Researcher: The target is an HTH marR-type domain-containing protein from Pseudonocardia.

Target sequence: MIRRLHQLHDSIWEKELGGVFTPPQFGVLATLAARPGIHQQKLCSLVALDSSTGSDVVNRLIRAGLIRRRRDEHDRRRYLLELTAKGRASLTETAPSVVEVNARLTRALPESDRAALLAHIDRILSEEPGR

Starting minibinder sequence: SMSKKEKYKELYKTGKKFYGDEFEKRVKEARKNGKKKAVEEWLDKNSDYEGAAFLVLALELEEEQ

This is the structural model for those sequences.
């Protein structure tokens, strides 16, 4: 059931946002909009990416000019990440499409049932370390 | 390309359609007490960085009108 739901989400995402952002790329941008200037390690934890995959996603977004990296002045072994103006603009352009993906995925559900589903998913994810 | 006013209307409409009253409540809270507090309260309740980003973007476009 859950793997099939994930496959359906991927299919809808590709239709709405194929060639624009991958789900992990959007997750990084969205997280930095909500919590600017966090460490890269914390960002990877929040988006549920291992450090290797997370580093690849971050580097790709830096090369595209959508996020920037700077050393933490209190711990120069670590990097802080933040959106650029271009990254914020791209996120603003794409965010309605991401909500449309989620709306299409849940279109058979009345609003109260969708809200209950999201609350149950959030409760399940709250057990995940590094949230 | 869409104007900032049109982008704001689209984000707000989409946010309210999907997140319902919680989105509208957080927009009102941000107008009263600031967007940082509203975003933190959203994340405390929903653990939803996509929704929190939607809230931040809508508030920023509103400020620029």
């Amino acid at each position: 059931m859950i793997r099939r739901l994930h496959q359906l989400h991927d299919s809808i995402w590709e239709k709405e946002l194929g060639g624009v952002f991958t789900p992990p790329q959007f997750g990084v941008l969205a997280t930095l909009a909500a919590r600017p200037g966090i460490h890269q390690q914390k960002l990877c934890s929040l988006v549920a990416l291992d450090s290797s995959t997370g580093s690849d996603v971050v580097n790709r977004l830096i090369r595209a000019g959508l996020i920037r990296r700077r050393r933490d002045e209190h711990d120069r072994r670590r990097y802080l990440l933040e959106l650029t103006a271009k990254g914020r603009a791209s996120l603003t352009e794409t965010a309605p499409s991401v909500v449309e993906v989620n709306a299409r995925l849940t279109r058979a559900l009345p609003e109260s049932d969708r809200a209950a589903l999201l609350a149950h998913i959030d409760r399940i994810l709250s057990e995940e370390p590094g949230r | 390309s869409m104007s900032k006013k049109e982008k704001y209307k689209e984000l707000y409409k989409t946010g309210k359609k999907f997140y319902g009253d919680e989105f509208e409540k957080r927009v009102k809270e941000a107008r009263k007490n600031g967007k940082k507090k509203a975003v933190e309260e959203w994340l405390d309740k929903n653990s939803d960085y996509e929704g929190a980003a939607f809230l931040v973007l809508a508030l920023e476009l509103e400020e620029e009108q």

Modeller: All structures and binding outcomes here are computed predictions, not measurements.

Researcher: Compared with the starting design, our first reference, does L43F+N46Q improve binding?

Modeller: No, predicted binding is on a par, so the reference stays. The binder's L43 rests against target R35, while the larger F43 also reaches T31, A34 and L46. Binder position 46 only grazes target D122 either way. The broader contact brings no net gain.

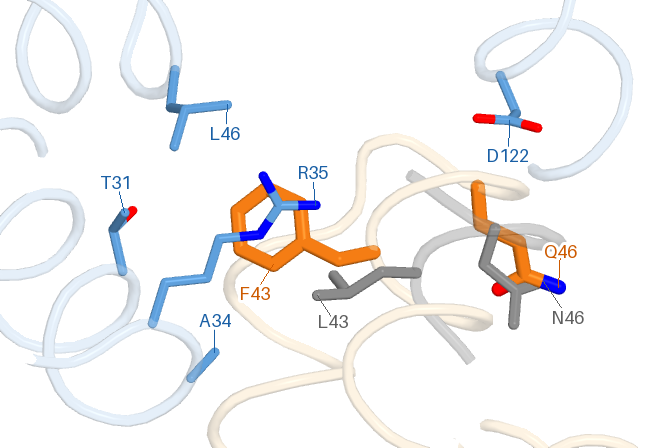
L43F+N46Q beside target T31, A34, R35, L46 and D122, with old side chains gray, new ones orange and target residues blue. Throughout, dashed lines are the polar contacts of just the one model drawn; only those that persist from model to model count as bonds in the text.

Researcher: Is K45L+E60D an upgrade or a downgrade?

Modeller: Neither; it is a predicted sideways move and is dropped. The shorter D60 loses E60's packing against target R88 but preserves their salt bridge, suggesting that charge matters more than length. Binder position 45 still just brushes target D122.

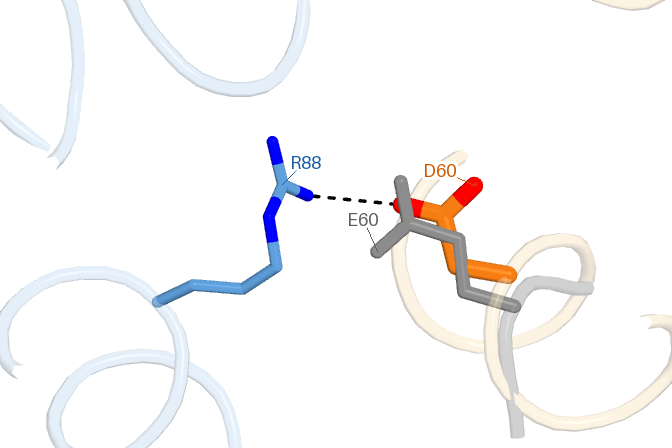
E60D beside target R88.

Researcher: What happens when the binder carries E40D+S47N?

Modeller: Predicted binding improves, and this candidate becomes the reference. D40 retains E40's salt bridge to target R35. In the binder's loop, S47 hydrogen-bonds to target D122 and R131, whereas N47 only skims D122 and L125. These contacts don't explain the gain.

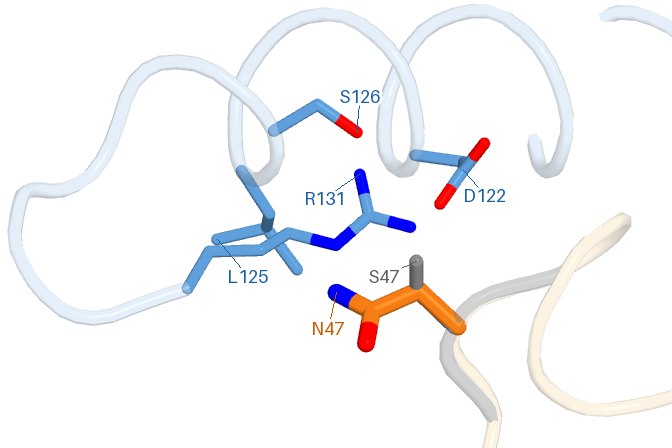
S47N with target D122, L125, S126 and R131.

Researcher: Weaker or stronger with Y19V+Y49S?

Modeller: Weaker in the prediction, so neither edit stays. Y49 spans target T31 and L46, but the small serine reaches only T31. V19 loses Y19's faint touch on target V99, and binder L11 and F18 also lose packing. The tyrosines may supply useful bulk, though their effects aren't separated.

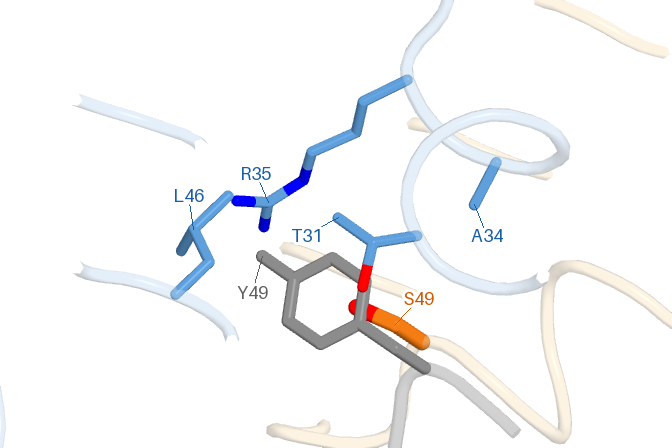
Y49S with target T31, A34, R35 and L46.

Researcher: How does A52M+E60R affect recognition of the target?

Modeller: Predicted recognition suffers badly, and the reference stands. The candidate cannot be placed reliably, so its contacts are unknown. Arginine may repel target R88, formerly E60's salt-bridge partner, and methionine may crowd target A34, which A52 only brushes.

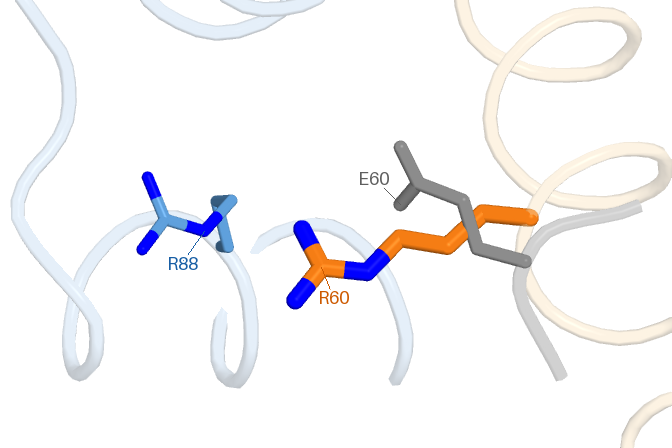
E60R beside target R88.

Researcher: Is the binder worse than the reference after K4P+E41D?

Modeller: No, it is predicted to bind better, and both edits carry forward. Neither position, in binder helices 1 and 3 respectively, holds a steady target contact before or after. Binder L57 and E60 actually lose packing against target T92 and R88, leaving the improvement unexplained.

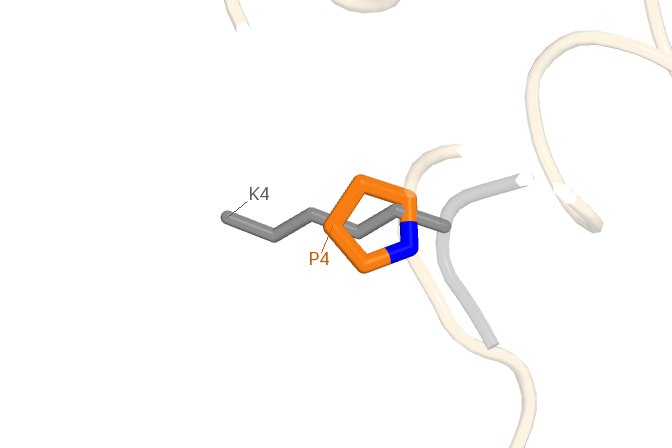
K4P, with no target residue close enough to draw.

Researcher: Does L57Q improve on the reference?

Modeller: No, predicted binding declines sharply, so leucine stays. L57, in binder helix 4, lies against target L91. Glutamine keeps that contact and adds a hydrogen bond to target T92, while binder E10 loses its packing on target P96. The new bond probably cannot repay the cost of putting a polar amide against a hydrophobic surface.

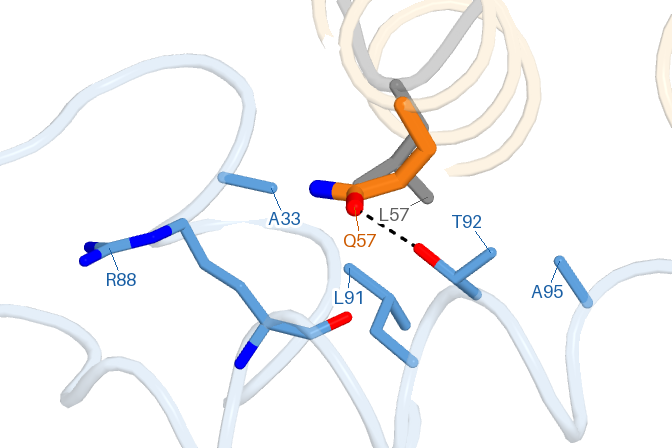
L57Q with target A33, R88, L91, T92 and A95.

Researcher: Upgrade or downgrade for L59I?

Modeller: A predicted upgrade, giving a new reference. Neither side chain has a lasting target contact. Isoleucine's different branching might adjust how helix 4 sits within the binder, but the contacts offer no explanation.

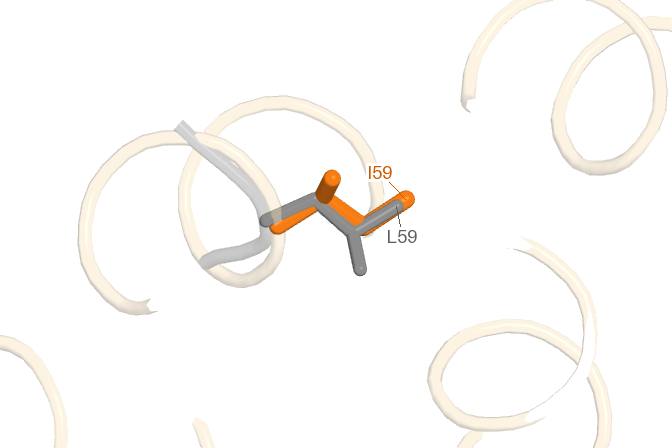
L59I, with no target residue near enough to show.

Researcher: What happens to binding with Y19K+N47Y?

Modeller: It is predicted to deteriorate greatly, and both edits are dropped. K19 trades a light touch on target V99 for a salt bridge to D122. N47, which hydrogen-bonds to target D122 in the current reference, gives way to a tyrosine lying against target S126 and R131. Binder K7, L11 and F18 all lose contacts, suggesting that helix 1 sits less well despite the new bridge.

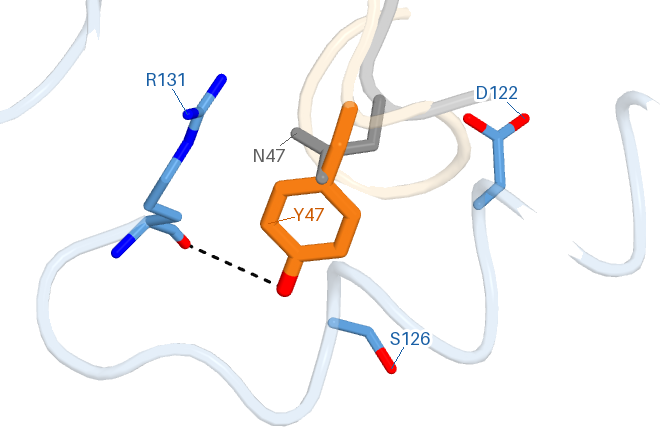
N47Y with target D122, S126 and R131.

Researcher: Weaker or stronger with L43I+F54L?

Modeller: Stronger, by prediction, and this becomes the reference. F54 presses against target A95, P96 and V99, whereas L54 merely grazes A95 and V99. Binder position 43 stays in light contact with target R35 and now brushes A34. Elsewhere, binder K7 gains packing on target T92, and binder N47 on target D122. Less bulk may let other residues settle closer, but neither edit can be credited alone.

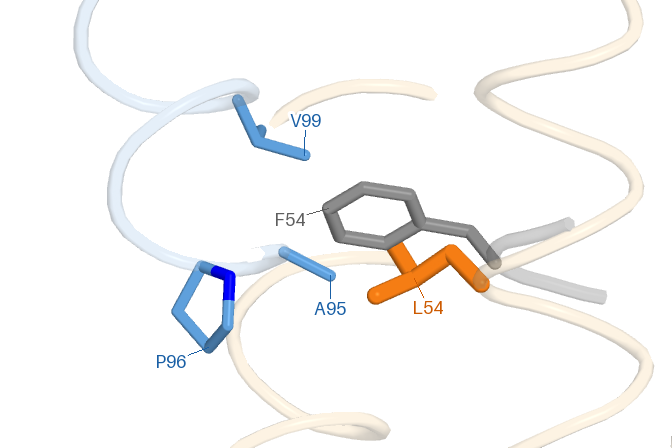
F54L with target A95, P96 and V99.

Researcher: What does F18Y+E50Y do to recognition?

Modeller: Modelled recognition suffers, so the reference holds. Y18 keeps F18's packing on target V99, N102, A103 and R114 and its backbone hydrogen bond to R114, adding a further bond there. Y50 extends E50's contact with target F26 to G27, A30 and V98. The richer contacts don't account for the decline.

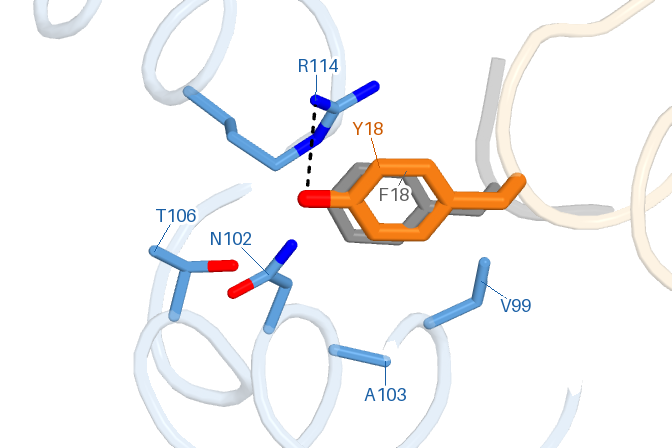
F18Y with target V99, N102, A103, T106 and R114.

Researcher: Is the binder worse after E10Y+E50K?

Modeller: Yes, it is predicted to bind far worse, and is set aside. Binder position 10 still rests on target P96, and K50 keeps target F26 while adding V98. Lost packing is not the explanation. Removing both acids and adding a lysine might suit this arginine-bearing surface poorly.

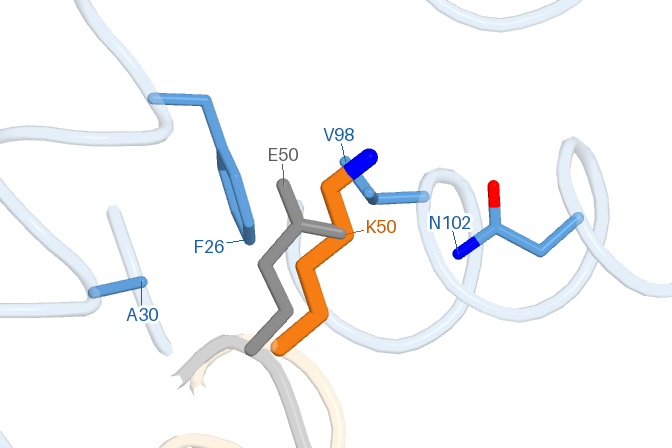
E50K with target F26, A30, V98 and N102.

Researcher: Does E60I+L61I bind better than the reference?

Modeller: No, computed binding falls steeply, so neither edit is kept. I60 cannot form E60's salt bridge and scarcely meets target R88, while binder position 61 still skims target T92. Binder K7 also loses its bridge to target E93. The missing charge pairs are a plausible cause.

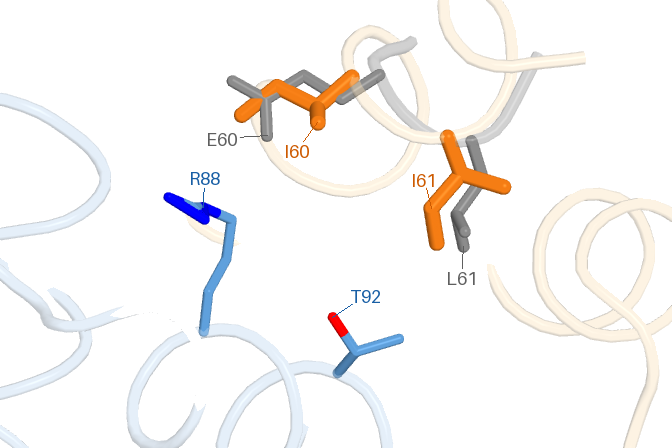
E60I+L61I with target R88 and T92.

Researcher: Is K7R+E60Q an upgrade or a downgrade?

Modeller: A predicted downgrade, leaving the reference unchanged. R7 lies against target T92 and E93, and Q60 against target R88, but the salt bridges to E93 and R88 are gone. Simple contact appears to be a poor substitute for charge pairing.

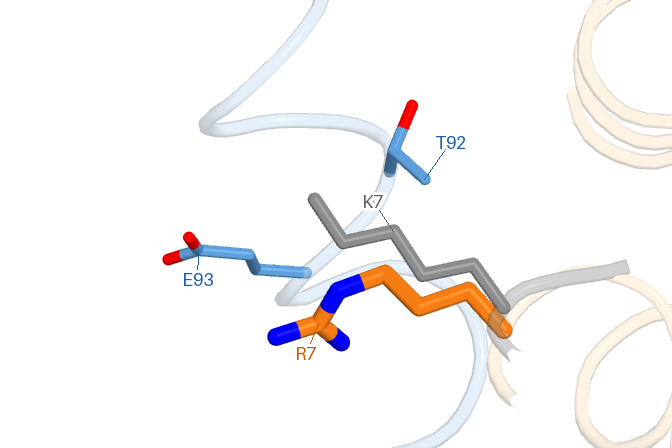
K7R with target T92 and E93.

Researcher: What happens when the binder carries E10T+V39P?

Modeller: Predicted binding deteriorates severely, and the candidate is discarded. T10 keeps E10's contact with target P96, but P39 loses V39's hold on target A34. Proline lacks a backbone amide hydrogen, so it may also distort binder helix 3.

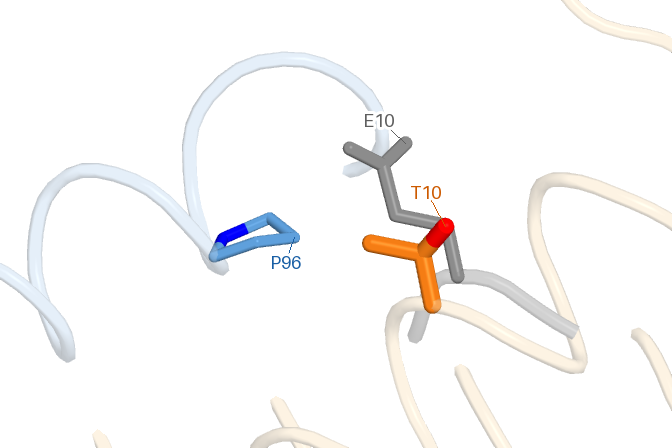
E10T beside target P96.

Researcher: Weaker or stronger with F18L+A53E?

Modeller: Much weaker in the prediction, so the reference stays. No dependable bound arrangement emerges. In the reference, A53 sits against target A30, where a larger, charged glutamate may not fit. Leucine may also fail to cover F18's patch around target V99 and A103.

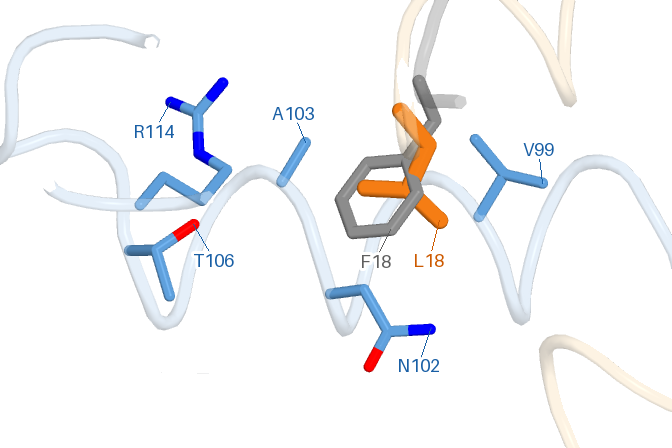
F18L with target V99, N102, A103, T106 and R114.

Researcher: How does T14A affect recognition?

Modeller: Predicted recognition looks essentially the same, and threonine is retained. T14 meets target P96 and V99, while alanine keeps only V99. Binder Y49 and L54 gain packing on target R35 and V99. Binder K7's bridge to target E93 disappears, suggesting that it is dispensable here.

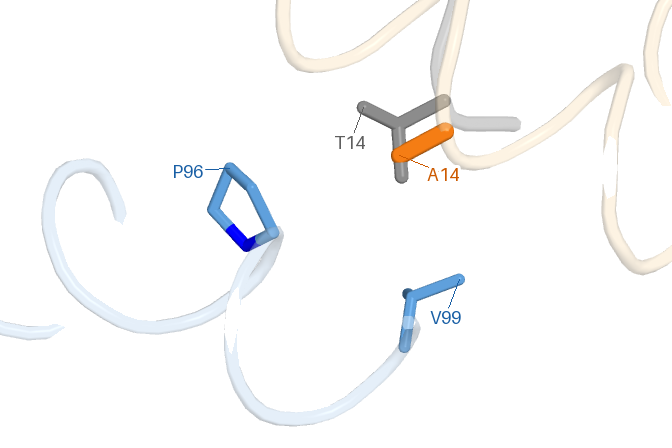
T14A with target P96 and V99.

Researcher: Is the binder worse than the reference after F18E+E50G?

Modeller: Yes, predicted binding is far worse, and both edits are dropped. Of F18's target partners, E18 keeps only V99, and its charge sits near target E100, probably causing repulsion. G50 only grazes target F26 and A30, losing E50's packing on F26. Binder K7 also loses its bridge to target E93, and binder N47 its hold on target D122.

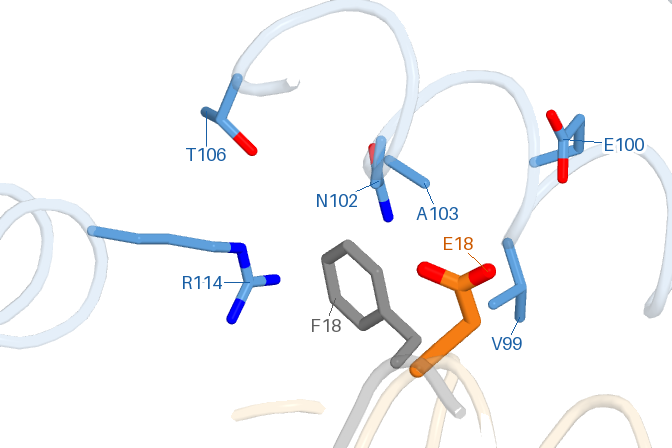
F18E with target V99, E100, N102, A103, T106 and R114.

Researcher: Which design is best overall?

Modeller: The one carrying K4P+E40D+E41D+L43I+S47N+F54L+L59I. It is predicted to bind far better than the start, with a confidently modelled interface.

Final sequence: SMSPKEKYKELYKTGKKFYGDEFEKRVKEARKNGKKKAVDDWIDKNNDYEGAALLVLAIELEEEQ

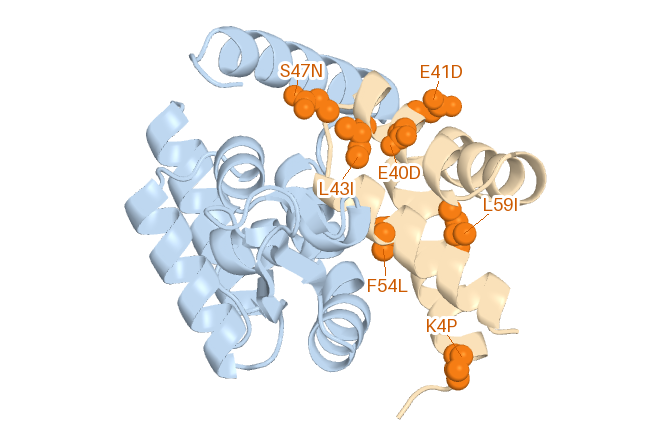
The final complex, with the target pale blue, the binder pale orange and side chains that differ from the start as orange spheres.

Researcher: What does this target want from a binder?

Modeller: The predictions favor hydrophobic packing from binder helices 1 and 4, supported by charge pairs. In helix 1, they favor phenylalanine at 18 against target V99, N102, A103 and R114. Binder E10, L11 and T14 cover target P96, with alanine tolerated at 14. In helix 4, they favor a large ring at 49 against target T31 and L46, glutamate at 50 against target F26, a small residue at 53 against target A30, and nonpolar V56 and L57 against target A33 and L91.

Either acid serves at binder positions 40 and 60, pairing with target R35 and R88. Binder V39 rests on target A34, and binder N47 hydrogen-bonds to target D122.

The predictions argue against glutamine at binder position 57 and, less certainly because those edits come in pairs, against losing the acid at 60, placing proline at 39, or replacing F18, Y19, Y49, E50 or A53. Extra contacts alone are a poor guide, and positions without steady target contact, such as 59, can still improve predicted binding.